Student: The target is a methyltransferase type 11 domain-containing protein from Candidatus Kuenenbacteria.

Target sequence: MNYPALLAQGNSFSKDTIDAVYARSALHLFDEEIDEFLTTTKILLKTGGYLMVQGKPNENYKIQRSREVNPNLCVNGDGRIRRLWNEENINKLVNKIGFKLVRLERTTEKWRNKDSHFISFIAQKI

Starting minibinder: MLEELDLDDPDAPFILIIEHQFRNPEELKEMVEEIFDNGRSLRELYEFLKRRYGGAEIIMERVDGSDTDVFRIYIRPR

Modelled complex:
Amino acid sequence: MNYPALLAQGNSFSKDTIDAVYARSALHLFDEEIDEFLTTTKILLKTGGYLMVQGKPNENYKIQRSREVNPNLCVNGDGRIRRLWNEENINKLVNKIGFKLVRLERTTEKWRNKDSHFISFIAQKI
Amino acid sequence: MLEELDLDDPDAPFILIIEHQFRNPEELKEMVEEIFDNGRSLRELYEFLKRRYGGAEIIMERVDGSDTDVFRIYIRPR
């Protein structure tokens, strides 16, 4: 089951009932799937509810450009796609769905001898 | 609990759907910011919620039919 199917499968979730959605490292997806995620999240969230996202920043991620089809996407060393974020594309996303950007921050976490760089934001449904 | 090392990986993907019966918009904002500030992995977030909302029922379940990337967390007052 994918995320948009939460609406189609009936009574698990209703329109305008959810307080918050937090997508952590979960949006390494093509543009169509991002649009489906945003549309579904907007429908599920109460007015005043929040969307939180954690993703990879564009400027700190190594990019191999052998097969890029989208400037916001790259392929990492394991062959999986990564979606890269910056202030510009975050603001475009937030404005597109009519939300208010509340907070944006960059962090670095160390785990198993590597640094993981993140960019994360909070947006509110208004 | 410690044998689930993927739960400690800050790059491990998940989506949380959070339901809480806040009566005050400021309390919701506080929770959102506390979650944002205090959980860098699924384990850290779950343990934080249990500590912060220990008087409430915390239910975490995998969304049926999904891959391993989507979870629901309910925070229900007792």

Tutor: Every structure here, and every gain, loss or tie in binding, is computed rather than measured.

Student: Do Pro10Tyr, Asp11Ile, Ile15Gln and Gly65Val make the binder stickier?

Tutor: No, it is predicted to be about equally sticky, so the start remains the parent, our best design so far. Binder Ile11 gives up a salt bridge to target Lys56, Tyr10 keeps target Trp111 but leaves Glu109 and Phe118, and Gln15 loses its packing. The contacts don't explain why this costs so little.

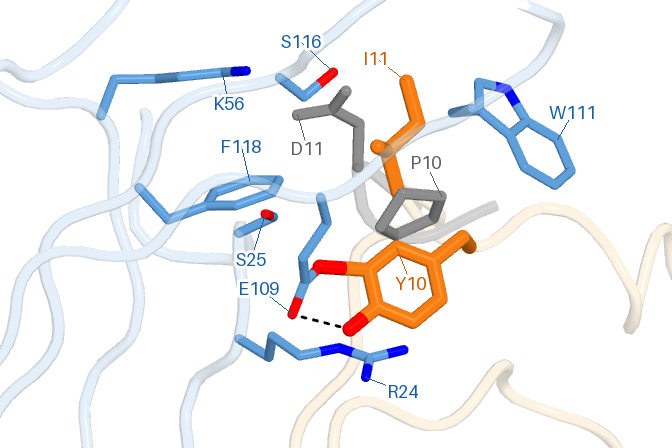
Pro10Tyr and Asp11Ile, with old side chains gray, new ones orange, and target residues including Lys56, Trp111 and Phe118 blue. Dashes in these pictures mark polar contacts in a single prediction; the text counts only contacts that most of the models share.

Student: What would you anticipate from Ala12His, Ile18Phe and Asp37Gln?

Tutor: Essentially no change in predicted binding, so the parent stays. Binder residue 18 pairs with target Asp19 and Ala20 through its backbone, which phenylalanine also does. Gln37 loses a salt bridge to target Arg103 but removes a negative charge beside Glu105, perhaps an even trade.

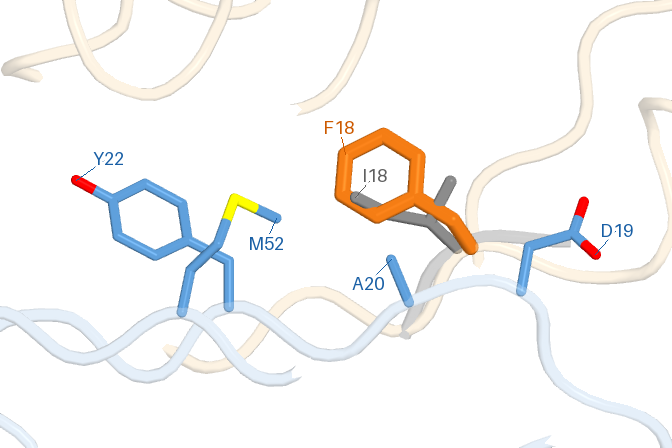
Ile18Phe with target Asp19, Ala20, Tyr22 and Met52.

Student: Is it true that Leu16Lys, Glu19Asp, Leu28Lys and Asp37Ser outperform the parent?

Tutor: No, the design is predicted to underperform and is dropped. Binder Lys28 gains a salt bridge to target Asp19, but the binder's new Asp19 puts a like charge near that same residue and leaves target Ile18. Ser37 also loses the bridge to target Arg103, so the losses may outweigh the gain.

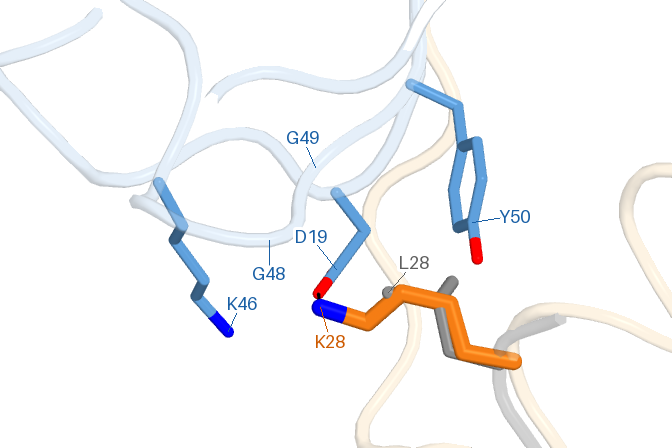
Leu28Lys with target Asp19, Lys46 and Tyr50.

Student: Is the binder stickier with Asp11Glu, Leu16Val and Gly65Ile?

Tutor: Yes, stickier in the prediction, and this becomes the parent. The longer Glu11 keeps the bridge to target Lys56 and adds packing against Ser116, while Val16 preserves the strand pairing with target Tyr22. Ile65 gives a binder loop a hydrophobic side chain that reaches target Leu6. Any of them may contribute.

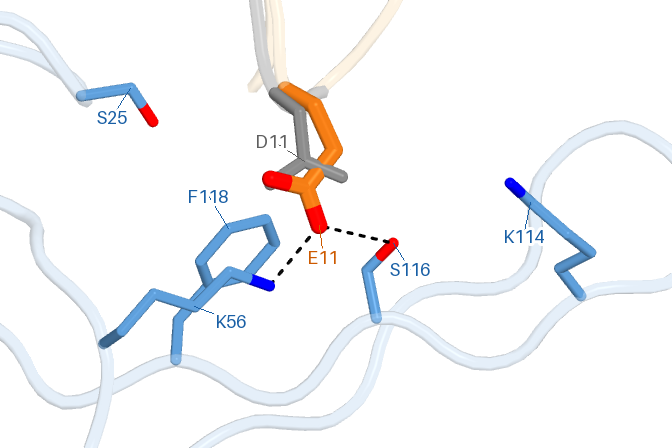
Asp11Glu with target Lys56, Ser116 and Phe118.

Student: What should I expect from Val16Ile, Asp37Trp and Arg40Gln?

Tutor: A predicted decline, so we keep the parent. Binder Ile16 and Gln40 retain their predecessors' contacts. Trp37 lies against target Arg103 and Glu105 without a salt bridge, and its binder neighbor Phe36 loses target Met52. The bulky ring may unsettle the binder's second helix.

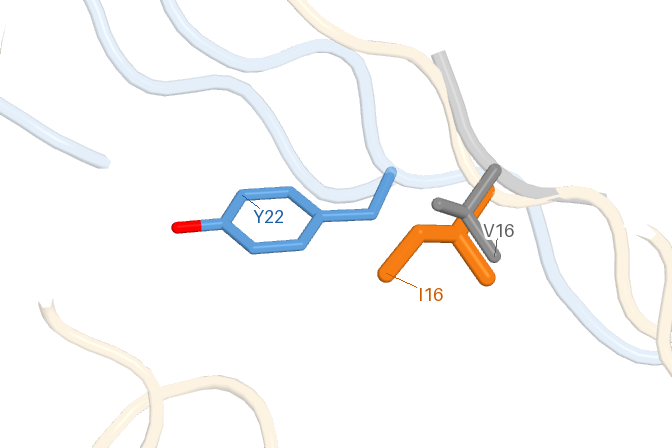
Val16Ile with target Tyr22.

Student: Does a design with Pro13Gln, Phe14Trp, Asp37Tyr and Asp67Leu beat the parent?

Tutor: No, its modelled performance is on par, and it isn't kept. Trp14 covers target Tyr22 and Arg24 as phenylalanine does, and Tyr37 hydrogen-bonds to target Arg103 and Glu105. Leu67 gains target Asn2 and Leu6 while Gln13 loses target Ala26, so the effects may cancel.

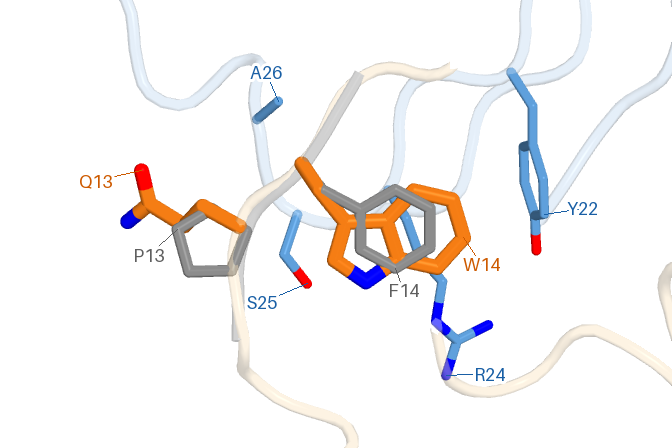
Phe14Trp and Pro13Gln with target Tyr22, Arg24, Ser25 and Ala26.

Student: Do Phe14Leu, Glu19Gln and Phe22Tyr add stickiness?

Tutor: No, predicted stickiness is about equal, and the parent stands. Binder Gln19 and Tyr22 add hydrogen bonds to the target's Thr17 backbone and Asp19, respectively, but the smaller Leu14 no longer reaches target Tyr22. New hydrogen bonds may earn little when they replace bonds to water.

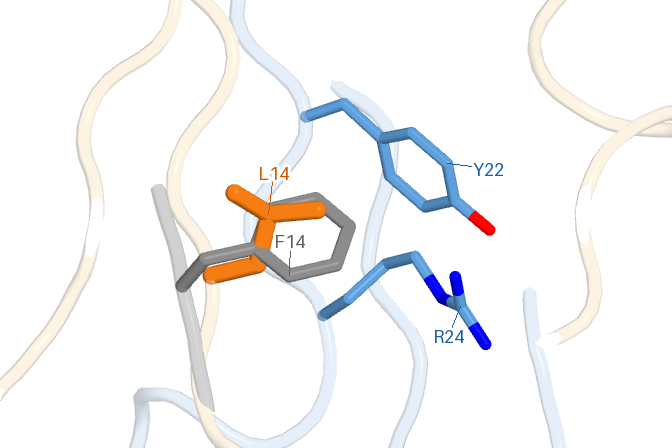
Phe14Leu with target Tyr22 and Arg24.

Student: How would binding respond to His20Val, Phe36Leu and Arg72Phe?

Tutor: With a predicted improvement, making this the parent. On the binder's third strand, Phe72 meets target Phe13, where arginine has no lasting contact. Val20 adds packing against target Asp19, and Leu36 keeps target Ser120 and Ile122 while trading its other contacts for Tyr22. Better hydrophobic coverage is a plausible cause, though no change is isolated.

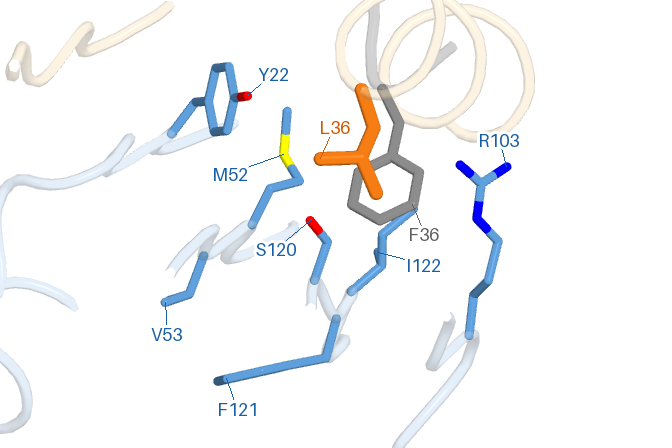
Phe36Leu with target Tyr22, Met52, Ser120 and Ile122.

Student: Would Asp9Glu, Val32Glu and Ile35Leu outperform this parent?

Tutor: No, they underperform by a wide computed margin and are discarded. Binder Val32 sits against target Tyr50, Met52 and Ile122. Glutamate abandons that patch for target Arg103, close to the like-charged Glu105, and the binder shifts position. The patch probably tolerates charge poorly, though Glu9 also loses target Trp111.

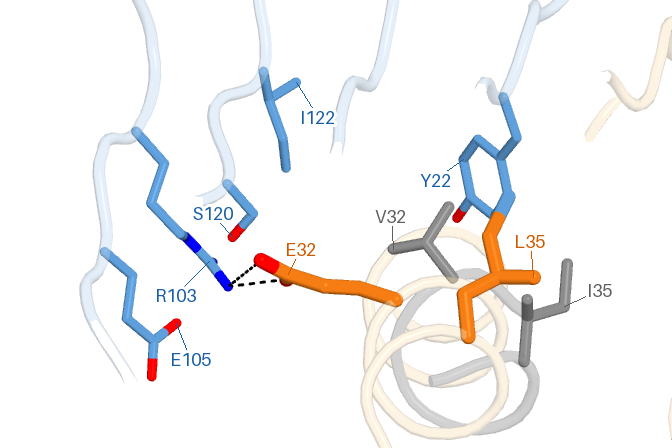
Val32Glu and Ile35Leu with target Tyr22, Arg103 and Ile122, the old binder overlaid on the new pose.

Student: Do Pro10Glu, Glu11Arg and Gly39Trp make it stickier?

Tutor: No, less sticky by prediction, so the parent stays. Glu10 loses proline's packing against target Glu109, Trp111 and Phe118. Arg11 reverses a charge and forfeits the bridge to target Lys56. Trp39 gains contact with target Arg24, apparently too little to compensate.

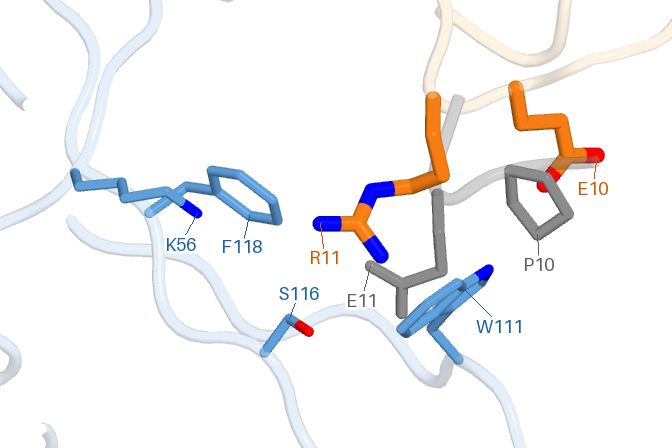
Pro10Glu and Glu11Arg with target Lys56, Trp111 and Phe118, the old binder overlaid on the new pose.

Student: What do you anticipate for Glu11Arg, Phe14Gln, Ile17Gln and Ile65Met?

Tutor: A large predicted decline, and none is kept. Ile17, on the binder's first strand, nestles against target Leu6, Phe13 and Ile18, whereas polar glutamine makes only glancing contacts. The other changes lose the bridge to target Lys56 and packing with Tyr22 and Leu6, so the blame may be shared.

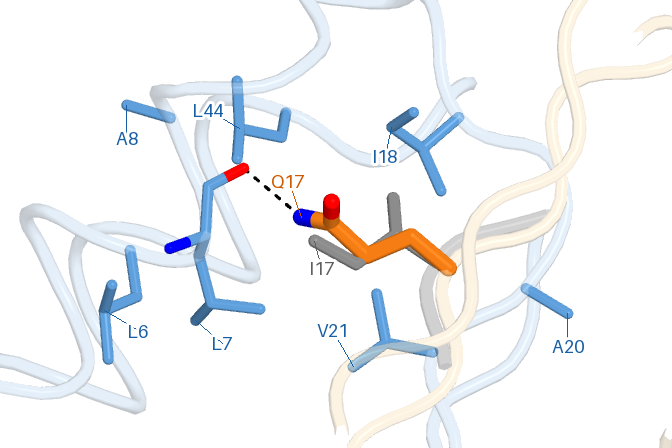
Ile17Gln with target Leu6, Ile18, Ala20 and Leu44.

Student: Is it fair to say Glu11Asp, Phe14Tyr, Ile17Glu and Lys29Asn beat the parent?

Tutor: No, predicted binding is far worse, and the parent holds. Asp11 and Tyr14 keep the main contacts at their positions, which casts suspicion on Glu17. It hydrogen-bonds to target Asn11 but leaves Leu6 and Phe13. Asn29 also swaps packing for a hydrogen bond at target Tyr50.

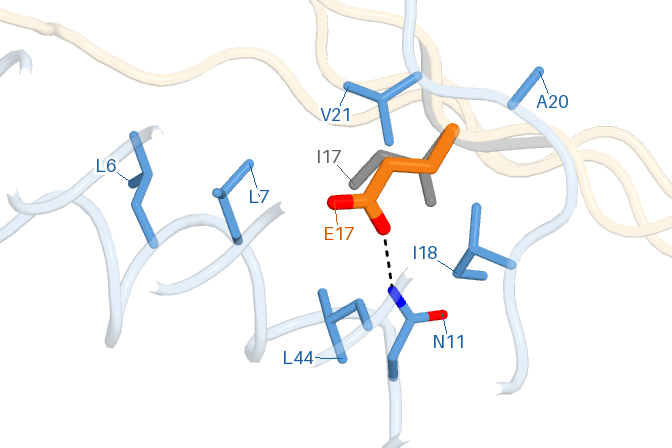
Ile17Glu with target Leu6, Asn11 and Ile18.

Student: Is it stickier with Asp8Trp, Val20Asn, Leu28Tyr and Arg40His?

Tutor: No, it is modelled as less sticky and set aside. Trp8 reaches target Trp111, and Tyr28 and His40 add hydrogen bonds to target Asp19 and Glu109. However, Asn20 loses valine's packing, and binder Val63 and Phe72 come away from target Phe13, which may matter more.

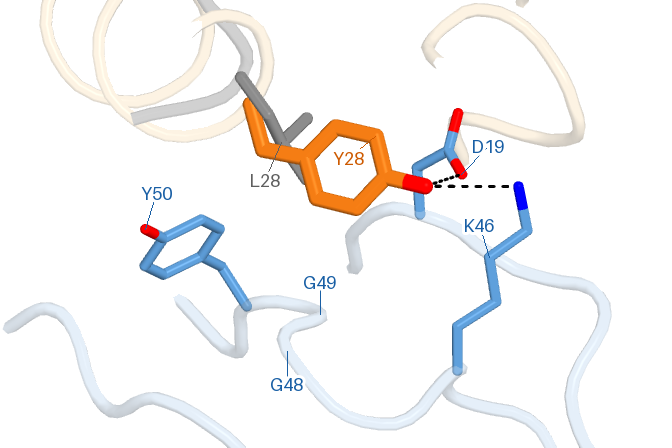
Leu28Tyr with target Asp19, Gly48 and Tyr50.

Student: What would Phe14Glu, Ile17Glu and Glu33Asp do to binding?

Tutor: Cause a steep predicted decline, leaving the parent in place. Glu17 loses isoleucine's hydrophobic packing, and Glu14 loses the ring contact with target Tyr22. Asp33 gains a salt bridge to target Arg103, but that seems small compensation for putting charges against nonpolar surfaces.

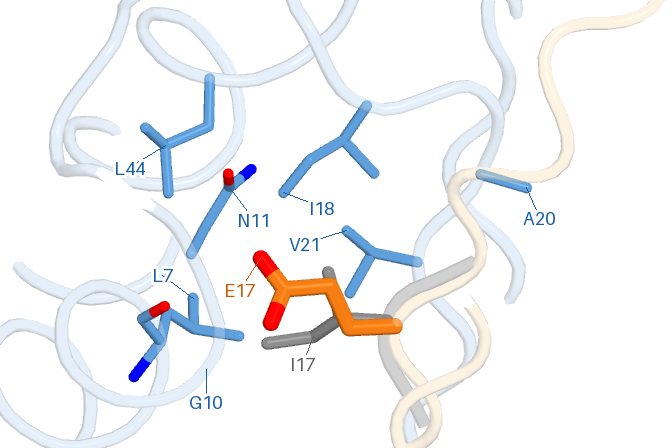
Ile17Glu with target Leu7, Ile18, Ala20 and Leu44.

Student: Do Asp9Phe, Arg23His and Asp37Trp outperform the parent?

Tutor: No, they fall far below it in the prediction and are dropped. Phe9 still touches target Trp111, and His23 removes a positive charge near target Lys46. Trp37 again sacrifices the bridge to target Arg103, while packing with target Leu6, Ser25 and Met52 is lost elsewhere. Tryptophan's bulk is a suspect, since some designs lose that bridge harmlessly.

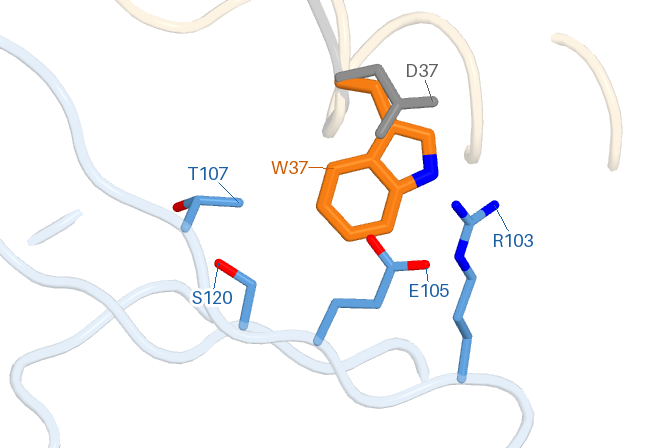
Asp37Trp with target Arg103 and Glu105.

Student: Do Asp9Tyr, Arg23His, Lys29Arg and Leu45Ile make the binder stickier?

Tutor: Yes, it is predicted to be stickier and becomes the parent. Arg29 keeps target Tyr50 and extends to Val102, Ile45 on the third helix reaches target Tyr22, and Tyr9 rests against target Trp111. His23 may ease repulsion from target Lys46, but the previous design shows it doesn't guarantee a gain.

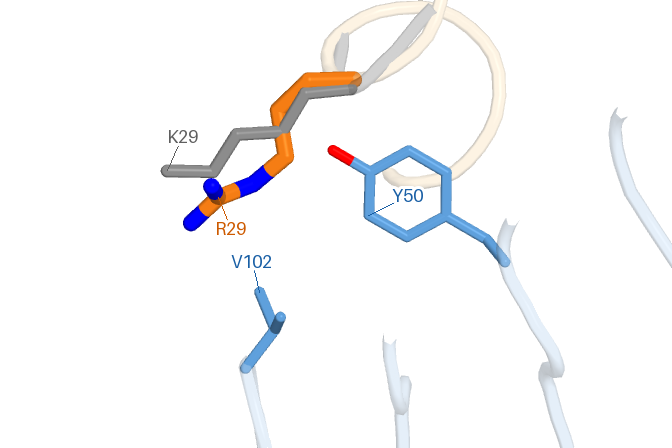
Lys29Arg with target Tyr50 and Val102.

Student: What outcome would you expect from Tyr9His, Glu11Asn, Pro13Ser and Leu28Ile?

Tutor: A decline in computed binding, so these aren't kept. His9 and Ile28 retain their partners, but neutral Asn11 cannot form the salt bridge to target Lys56. Ser13 exchanges packing against target Ser25 and Ala26 for a hydrogen bond, and losing proline may loosen the binder's loop.

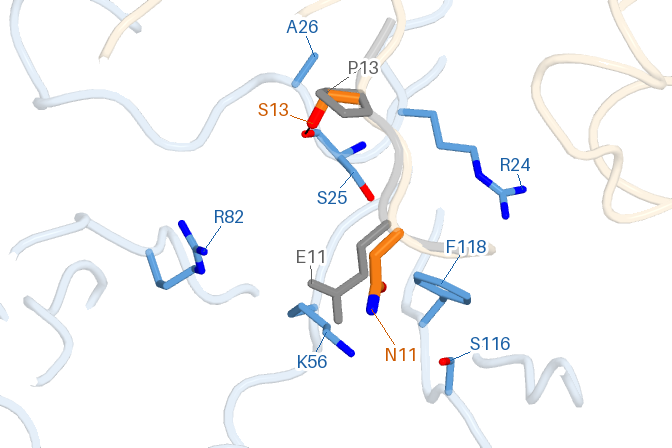
Glu11Asn and Pro13Ser with target Ser25, Ala26 and Lys56.

Student: Is it true that Pro13Gly, Val16Met and Asp37Gln beat the parent?

Tutor: No, the design is predicted to underperform badly and is discarded. Gly13 only grazes the target, and Met16 keeps its backbone pairing with target Tyr22 but loses the packing. Gln37 loses target Arg103, though an earlier design tolerates that. A more flexible loop and a poorer strand fit seem likelier causes.

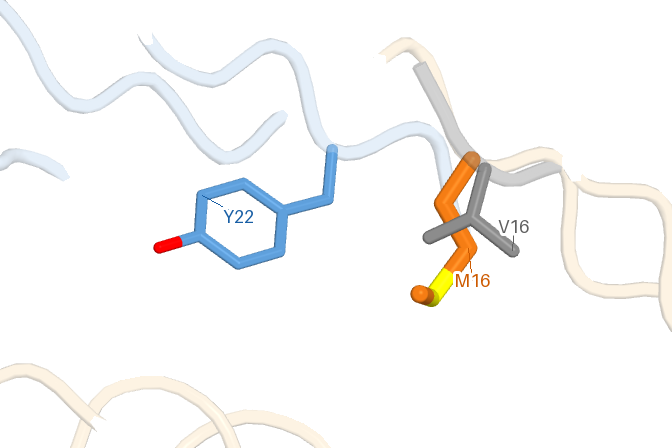
Val16Met with target Tyr22.

Student: Which design is best overall?

Tutor: The current parent, carrying Asp9Tyr, Asp11Glu, Leu16Val, His20Val, Arg23His, Lys29Arg, Phe36Leu, Leu45Ile, Gly65Ile and Arg72Phe. Its predicted binding is far better than the start's, and its interface is confidently modelled.

Final sequence: MLEELDLDYPEAPFIVIIEVQFHNPEELREMVEEILDNGRSLREIYEFLKRRYGGAEIIMERVDISDTDVFFIYIRPR

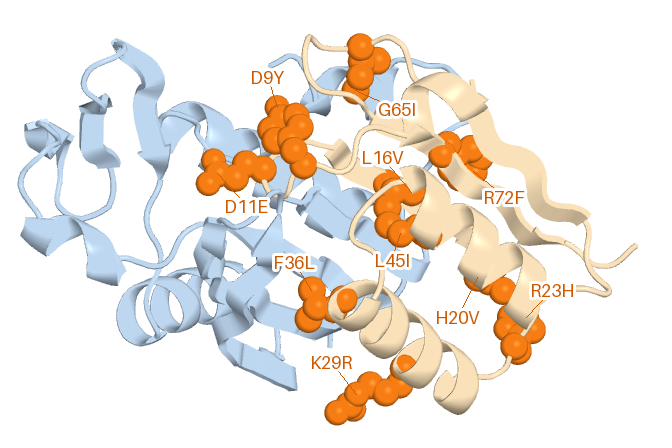
The final complex, with the target pale blue, the binder pale orange and side chains that differ from the start as orange spheres.

Student: So what does this target want from a binder?

Tutor: The predictions favor a binder strand, residues 14 to 20, whose backbone pairs with the target between Asp19 and Arg24. Its side chains are preferably nonpolar, with a compact valine at 16 and especially isoleucine at 17. Binder Ile65 and Phe72 extend that hydrophobic cover over target Leu6 and Phe13.

They also favor aliphatic helix residues at binder positions 28, 32, 35, 36 and 45, facing target Tyr22, Tyr50, Met52 and Ile122, with a long Arg29 alongside. In the binder's loop, they favor prolines at 10 and 13 and an acid at 11 for target Lys56, although one design tolerates losing both Pro10 and that acid.

The changes come in groups, so individual roles remain inferences. Still, the predictions argue against polar or charged residues at binder position 17, a charge at 32, tryptophan at 37 and arginine at 11, and against giving up hydrophobic packing just to add a hydrogen bond or salt bridge.